# Side-chain changes in a minibinder against an ArsR family regulator

The binder covered a surface of helices, strands and loops on an ArsR family transcriptional regulator from Actinomycetes, where tyrosines lay among small residues and positively charged side chains. All structures were generated by a model, and all effects on binding were predicted from them rather than measured.

Target sequence: MANNERDRSRHVSGVVFGNRHRLELLVALAKAGDDGVCLSQLSDARGVPASVYYAPIRGLISVGLVDKLGRTRGDRRCWYRRHEGQDRFWSCVQALAGELSEVETS

Starting binder, 83 residues: QIRLLELKPDKRLRVRSDNLGTTYIIVNDKNGKPLVAVFLDKQGKVIDTEYQDIPGHEYSVEMKGNILTVYDNGKIIARVEVQ

The two are predicted to dock like this:
């Protein structure tokens, strides 16, 4: 994804979701499904420090949309996974991300 | 309140908070890469940690009283006082 497009997406995320990185985190969680997301790997892929995801991921956990898996998997990496049984919500996340991308480019 | 007591020269400390009252104490390397994050509740109690997975580095944290100590392979890389 081009840097200019990422900046626009993050601006939209900040306006719509109250955090510049919540949208890209939601999309990553939706796409990863049961495999989950490692914040350090996501941060490398997105060109940002992993710490930008700490607040938005904890917010998602607090409302029951995301589970933290780290220690229960025996892995020292901290993994996060969309909460089970919410497939429709997570499909809507991907659809919403597509819609927001088109609004921003107008 | 967070007061820095000790920090290795090649490390950087970041302190942030969120709207849920969580305080984030983040130890970065000199390039801004987060190595250890410690999450504190409103009372200053450690409620969670996040460690970067880097081969050869085993991070840990310890809270004794109100002093948080962060280790890399058993060596102190940061110490802060939590009030």

At the start, binder Tyr24 and Ile26 (strand 3), Ala37 and Phe39 (strand 4) and Glu50 (strand 5) gathered around target Tyr54. Binder Asp48 formed salt bridges with target Arg58 and Lys68, while binder Asp53 and Glu58 paired with target Arg77 and Arg76, respectively. Each candidate was made from and compared with the incumbent, the best design up to that point.

## p.Glu50Val + p.Asp53Lys

Predicted affinity was far lower with p.Glu50Val + p.Asp53Lys, and the starting design stayed. Binder Glu50 had hydrogen-bonded to target Tyr80, which a valine side chain cannot do. Binder loop residue 53 had been near both Asp75 and Arg77 of the target, so reversing its charge may have exchanged one repulsion for another. No reliable complex emerged to test either explanation.

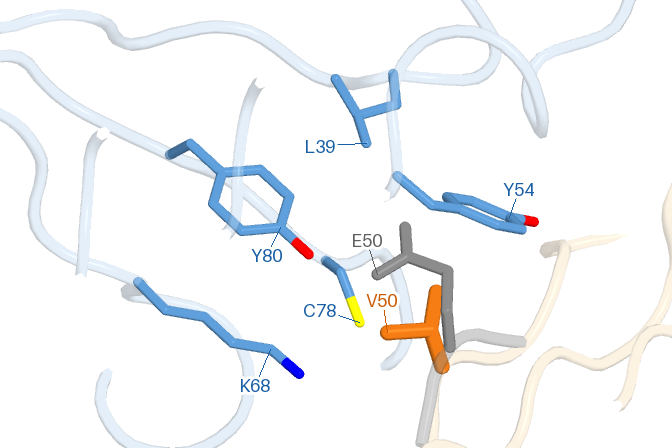
The p.Glu50Val change is overlaid on the earlier pose, with the old side chain gray, the new one orange and target residues, including Tyr54 and Tyr80, blue. Dashes in these pictures mark polar contacts in a single prediction; the text goes by what most predictions agree on, which may be fewer bonds.

## p.Glu50Leu + p.Glu58Leu

The candidate carrying p.Glu50Leu + p.Glu58Leu scored far below the incumbent and could not be placed with confidence. Leucine could preserve neither the hydrogen bond from binder position 50 to target Tyr80 nor the salt bridge from binder loop position 58 to target Arg76. Either loss may have mattered.

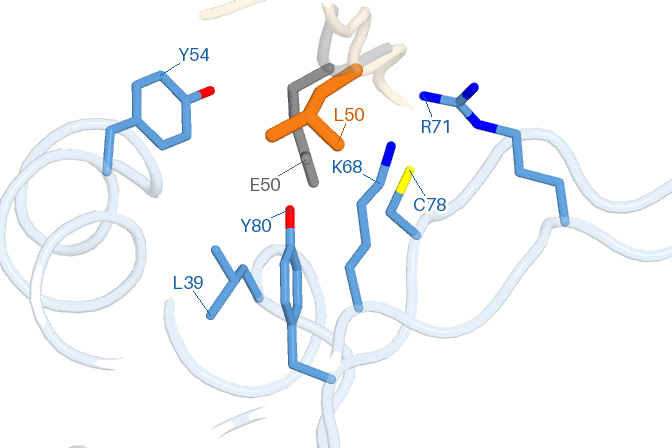
Binder p.Glu50Leu is shown with target Tyr54, Cys78 and Tyr80.

## p.Pro34Val + p.Gln52Arg

With p.Pro34Val + p.Gln52Arg, both in loops, the design was more likely to bind, by the model, and became the incumbent. Binder Gln52 had only grazed target Ser40, whereas arginine lay against it and formed a salt bridge with target Asp44. Binder Val34 kept proline's contacts with target Ala50 and Ser51, but not Pro49.

Elsewhere, binder Lys33 also paired with target Asp44, and binder Thr49 gained a backbone hydrogen bond to target Arg71. Binder Tyr24 and Glu50 lost contact with target Ala55 and Tyr54, respectively. The added charge pairing plausibly helped, although neither change was tested alone.

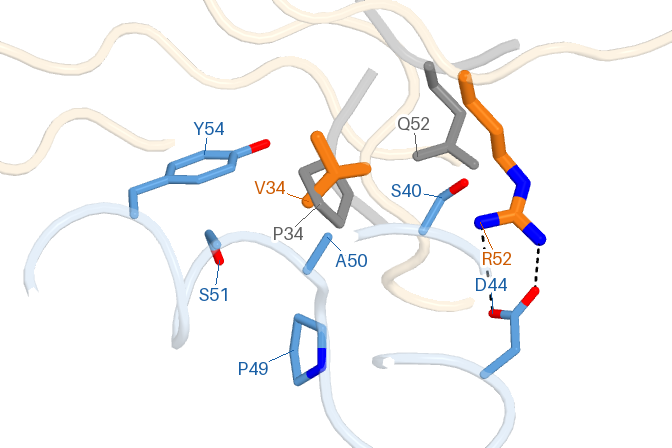
Binder p.Pro34Val + p.Gln52Arg appears with target Ser40, Asp44, Ala50 and Ser51.

## p.Phe39Ala + p.Glu50Asp

Shortening two strand residues through p.Phe39Ala + p.Glu50Asp was predicted to be severely damaging, and the binding arrangement became uncertain. Alanine removed the ring that had rested against target Tyr54 and Arg58. Aspartate kept the charge of binder Glu50 but may have fallen short of target Cys78.

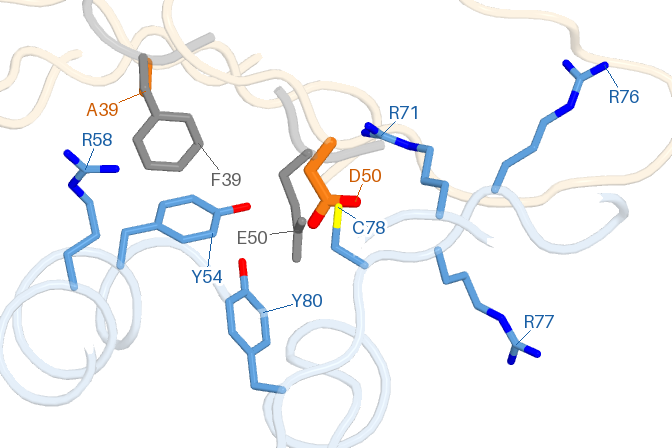
Target Tyr54, Arg58, Cys78 and Tyr80 are drawn around binder p.Phe39Ala + p.Glu50Asp.

## p.Thr22Asn + p.Phe39Met

The model rated p.Thr22Asn + p.Phe39Met much less likely to bind and gave no dependable structure of the complex. Binder Thr22, on strand 3, had touched and hydrogen-bonded to target Arg58. Asparagine may have had unsuitable geometry for that bond, and flexible methionine may have poorly replaced the flat ring of binder Phe39.

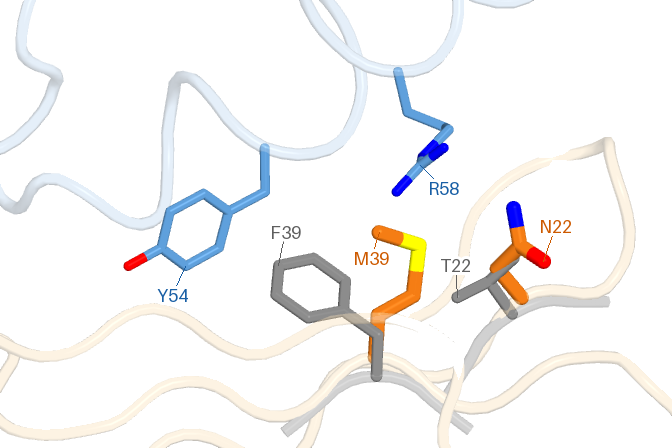
Binder p.Thr22Asn + p.Phe39Met is seen beside target Tyr54 and Arg58.

## p.Tyr24Thr + p.Val34Ala

After p.Tyr24Thr + p.Val34Ala, predicted affinity was much lower. Binder Tyr24 had leaned on target Tyr54 and Arg58, and binder Val34 on target Ala50 and Ser51. Smaller side chains probably covered these patches less well, but the new contacts could not be established.

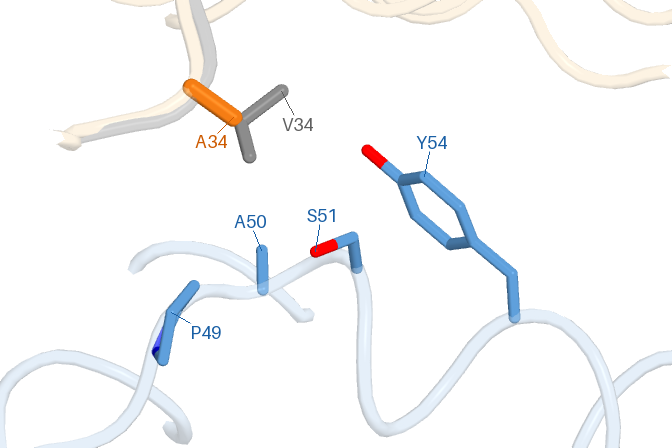
Binder p.Val34Ala is superimposed on the earlier pose near target Ala50 and Ser51.

## p.Ile47Gly + p.Glu50Arg

The strand 5 pair p.Ile47Gly + p.Glu50Arg scored far below the incumbent, without a trustworthy placement. Binder Ile47 had scarcely reached target Arg58, but glycine could have loosened the strand. Replacing binder Glu50, which had touched target Cys78, with arginine may also have brought repulsion from target Lys68 and Arg71.

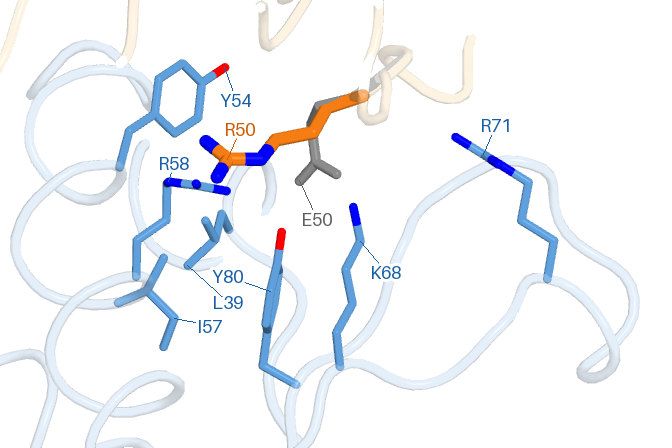
Binder p.Glu50Arg is laid onto the earlier pose among target Tyr54, Lys68, Arg71 and Tyr80.

## p.Val34Ala + p.Phe39Ile

Combining p.Val34Ala + p.Phe39Ile was predicted to be highly damaging, and left the interface unresolved. Both binder positions stayed nonpolar, so hydrophobicity alone appeared insufficient. Alanine offered less surface to target Ala50 and Ser51, and branched isoleucine may have fitted target Tyr54 and Arg58 less well than a ring.

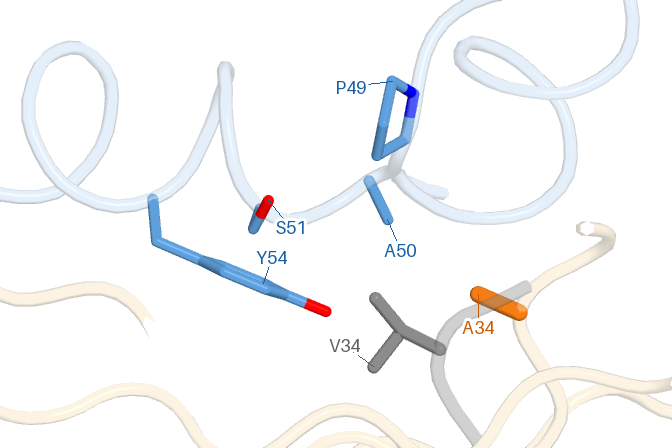
Target Pro49, Ala50, Ser51 and Tyr54 accompany binder p.Val34Ala.

## p.Val34Leu + p.Ala37Pro

By the model, p.Val34Leu + p.Ala37Pro made the design far less likely to bind, with no well-defined complex. Binder Ala37 had touched target Tyr54 from strand 4, which proline, lacking a backbone amide hydrogen, could have distorted. Whether leucine also crowded target Ala50 and Ser51 remained unknown.

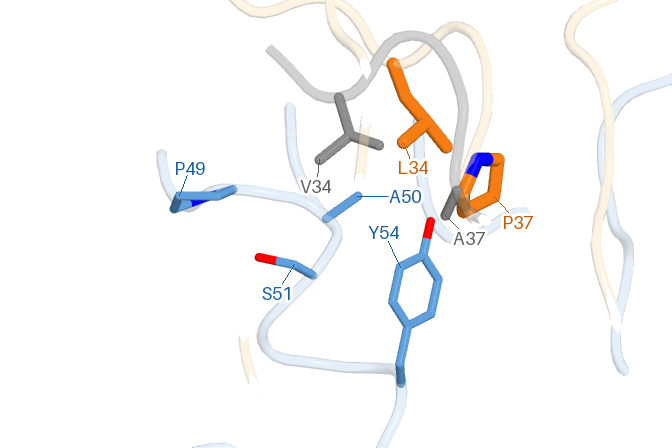
Binder p.Val34Leu + p.Ala37Pro is shown near target Ala50, Ser51 and Tyr54.

## p.Arg16Gln + p.Phe39Trp

Predicted affinity was higher with p.Arg16Gln + p.Phe39Trp, and both changes were carried forward. On strand 2, binder Arg16 had made no consistent contact, whereas glutamine hydrogen-bonded to the backbone of target Ser51. Binder Trp39 kept phenylalanine's contacts with target Tyr54 and Arg58 and extended to Ile57.

Binder Glu50 also settled against target Tyr80, while binder Tyr24 parted from target Arg58. The broader ring, the new hydrogen bond or both could explain the gain.

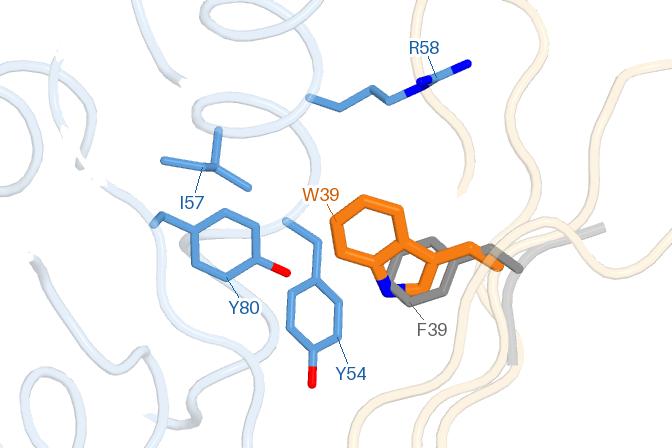
Binder p.Phe39Trp is drawn with target Tyr54, Ile57, Arg58 and Tyr80.

## p.Thr49Val + p.Tyr51Asn

The candidate with p.Thr49Val + p.Tyr51Asn, both on strand 5, scored above the incumbent and replaced it. Binder Val49 gave up threonine's side-chain hydrogen bond to target Arg71, but kept the backbone bond and added one to target Lys68. Binder position 51 traded tyrosine's contact with target Arg76 for asparagine's hydrogen bond to target Arg71, and binder Arg52 firmed up its contact with target Ser40. The changes may have been complementary, with valine favoring the strand conformation and asparagine taking over the polar role.

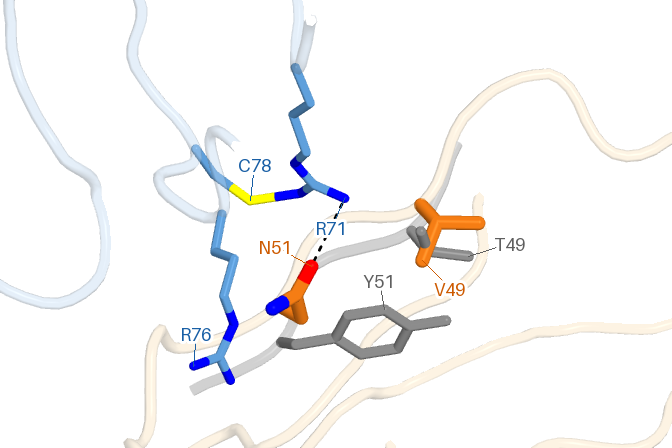
Target Arg71, Arg76 and Cys78 appear beside binder p.Thr49Val + p.Tyr51Asn.

## p.Leu20Asp + p.Glu58Lys

The loop changes p.Leu20Asp + p.Glu58Lys were predicted to be strongly damaging, and yielded no credible docking arrangement. Binder Leu20 had lain against target Arg58, and aspartate sacrificed that nonpolar surface despite offering a complementary charge. Lysine at binder position 58 may have turned the salt bridge with target Arg76 into a repulsion.

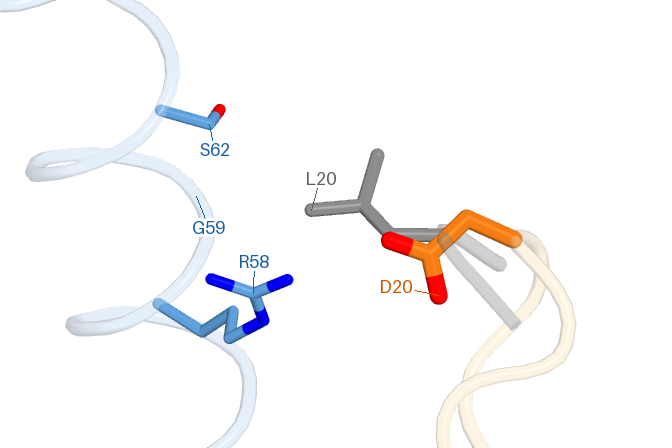
Binder p.Leu20Asp is overlaid on the earlier pose beside target Arg58, Gly59 and Ser62.

## p.Val34Ala + p.Glu50Asp

Far lower predicted affinity followed p.Val34Ala + p.Glu50Asp. Binder Asp50 retained the hydrogen bond to target Tyr80 but lost glutamate's packing against target Tyr54, Cys78 and Tyr80. Binder Ala34 only brushed target Ala50 and Tyr54, where valine had fitted against Ala50 and Ser51. Binder Ile26 also left target Ser51, and binder Asp53 lost the salt bridge it had by then formed with target Arg76. Side-chain reach thus seemed to matter even when charge was preserved.

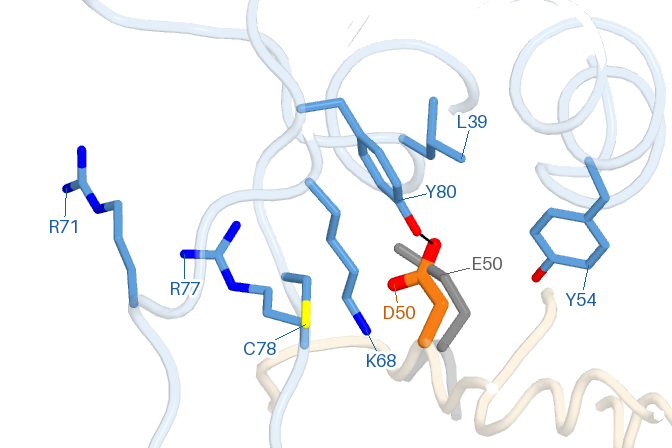
Binder p.Glu50Asp is seen among target Tyr54, Cys78 and Tyr80.

## p.Tyr24Leu + p.Asn51Val

With p.Tyr24Leu + p.Asn51Val, the design was much less likely to bind, by the model, and its position was uncertain. Leucine removed an aromatic neighbor of target Tyr54, and valine could not reproduce asparagine's hydrogen bond to target Arg71. Either could have been responsible.

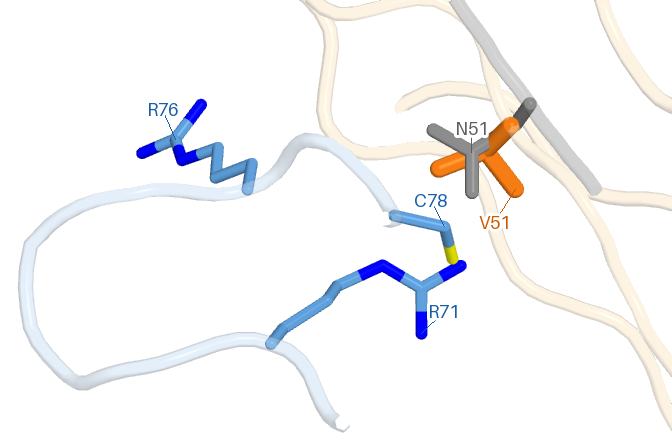
Binder p.Asn51Val is shown with target Arg71, Arg76 and Cys78.

## p.Ile47Thr + p.Glu50Leu

The combination p.Ile47Thr + p.Glu50Leu scored far below the incumbent, with no interpretable interface. Binder Ile47 had made only marginal contact with target Arg58, whereas binder Glu50 had fitted among target Tyr54, Cys78 and Tyr80. Leucine's lack of a carboxylate offered one explanation, although an effect of threonine could not be excluded.

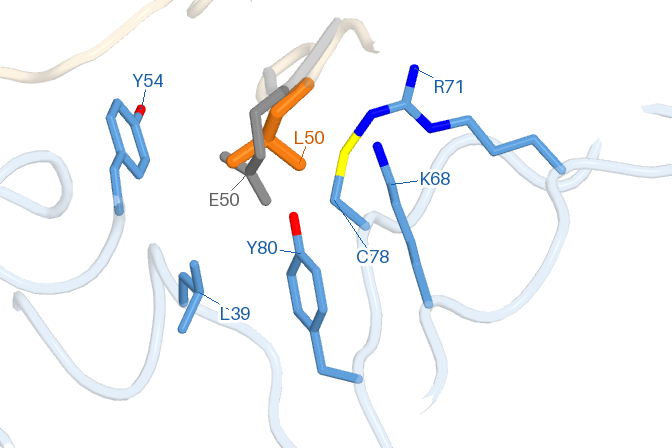
Binder p.Glu50Leu is superimposed on the earlier pose with target Tyr54, Cys78 and Tyr80.

## p.Gln16Thr + p.Thr22Tyr

For p.Gln16Thr + p.Thr22Tyr, predicted affinity was lower, and the incumbent stayed. Binder Thr16 lost glutamine's hydrogen bonds to target Ser51, probably for lack of reach. Binder Tyr22 still touched target Arg58 but no longer hydrogen-bonded to it. Binder Leu20, Val34 and Asp53 also lost interactions with target Arg58, Ser51 and Arg76, respectively.

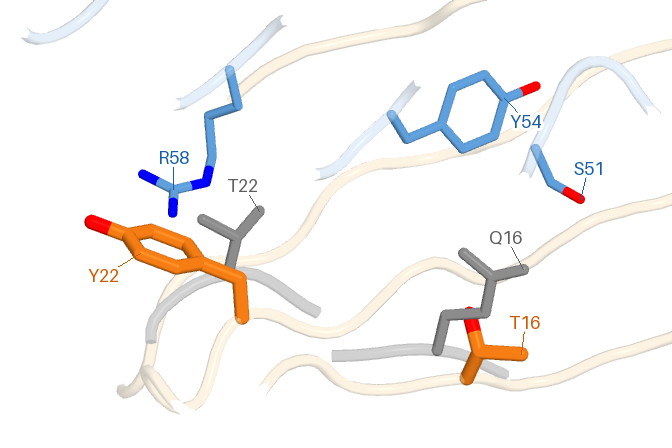
Target Ser51, Tyr54 and Arg58 are drawn around binder p.Gln16Thr + p.Thr22Tyr.

## p.Asp18Glu + p.Arg52His

The model predicted p.Asp18Glu + p.Arg52His to be very damaging. On strand 2, binder Glu18 rested against target Ala55, which aspartate had only skimmed. Binder His52 touched and hydrogen-bonded to target Tyr54, abandoning arginine's contacts with target Ser40 and Asp44. Binder Leu20 lost its contact with target Arg58, and binder Asn51 its bond to target Arg71. The new contacts apparently could not offset these losses, which included a salt bridge.

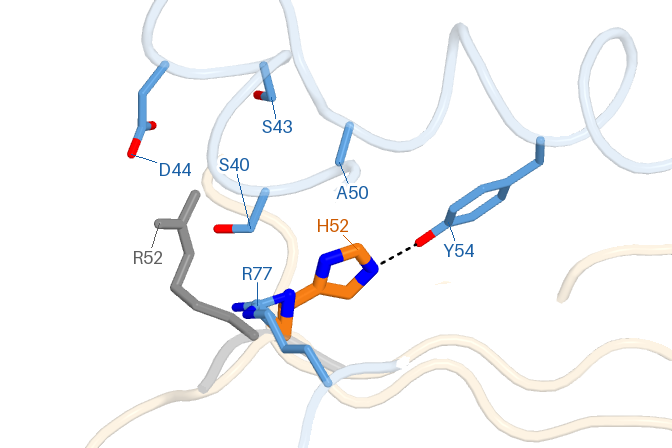
Binder p.Arg52His appears with target Ser40, Asp44 and Tyr54.

## p.Gln16Glu + p.Val49Phe

The candidate bearing p.Gln16Glu + p.Val49Phe scored far below the incumbent. Binder Glu16 hardly engaged target Ser51, consistent with the loss of glutamine's hydrogen-bond donor. Binder Phe49 lay against target Arg71 and kept that backbone bond, but lost the one to target Lys68, perhaps through its bulk. Binder Ile26 and Val34 withdrew from target Ser51, and binder Asp53 lost its packing against target Arg76.

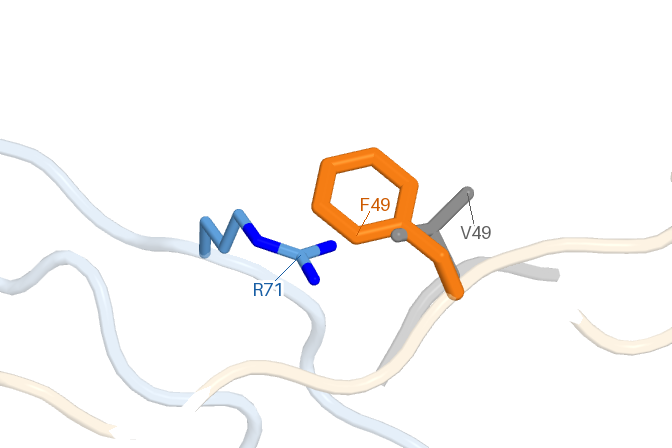
Binder p.Val49Phe is shown beside target Arg71.

## The resulting design and the target's preferences

The best design carried p.Arg16Gln + p.Pro34Val + p.Phe39Trp + p.Thr49Val + p.Tyr51Asn + p.Gln52Arg, and its predicted affinity was far higher than that of the start. Its interface was modelled with confidence.

Final binder sequence: QIRLLELKPDKRLRVQSDNLGTTYIIVNDKNGKVLVAVWLDKQGKVIDVENRDIPGHEYSVEMKGNILTVYDNGKIIARVEVQ

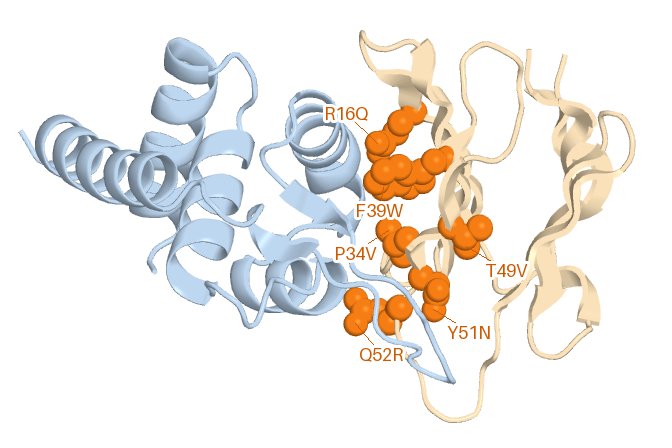
The whole final complex is shown with the target pale blue, the binder pale orange and side chains that differ from the start as orange spheres.

Because changes came in pairs, preferences at single positions remained inferences. At the center, the predictions favored enclosing target Tyr54 with aromatic side chains at binder positions 24 and 39, supported by binder Ile26 and Ala37. They also favored the length and carboxylate of binder Glu50 beside target Tyr80, and a medium-sized valine at binder position 34.

Around this core, the preferred design offered binder Gln16 as a hydrogen-bond donor to target Ser51, and binder Leu20 and Thr22 as nonpolar and polar partners for target Arg58. Compact binder Val49 made backbone bonds to target Lys68 and Arg71, with binder Asn51 also engaging the latter. Charges were matched locally: binder Arg52 with target Asp44, binder Asp48 with target Lys68, and binder Asp53 and Glu58 with target Arg76.

The predictions disfavored candidates that replaced binder Glu50, removed the central aromatic rings, trimmed binder Val34, reversed the acidic loop charges, put glycine or proline in contacting strands, or gained packing at the expense of established hydrogen bonds and salt bridges.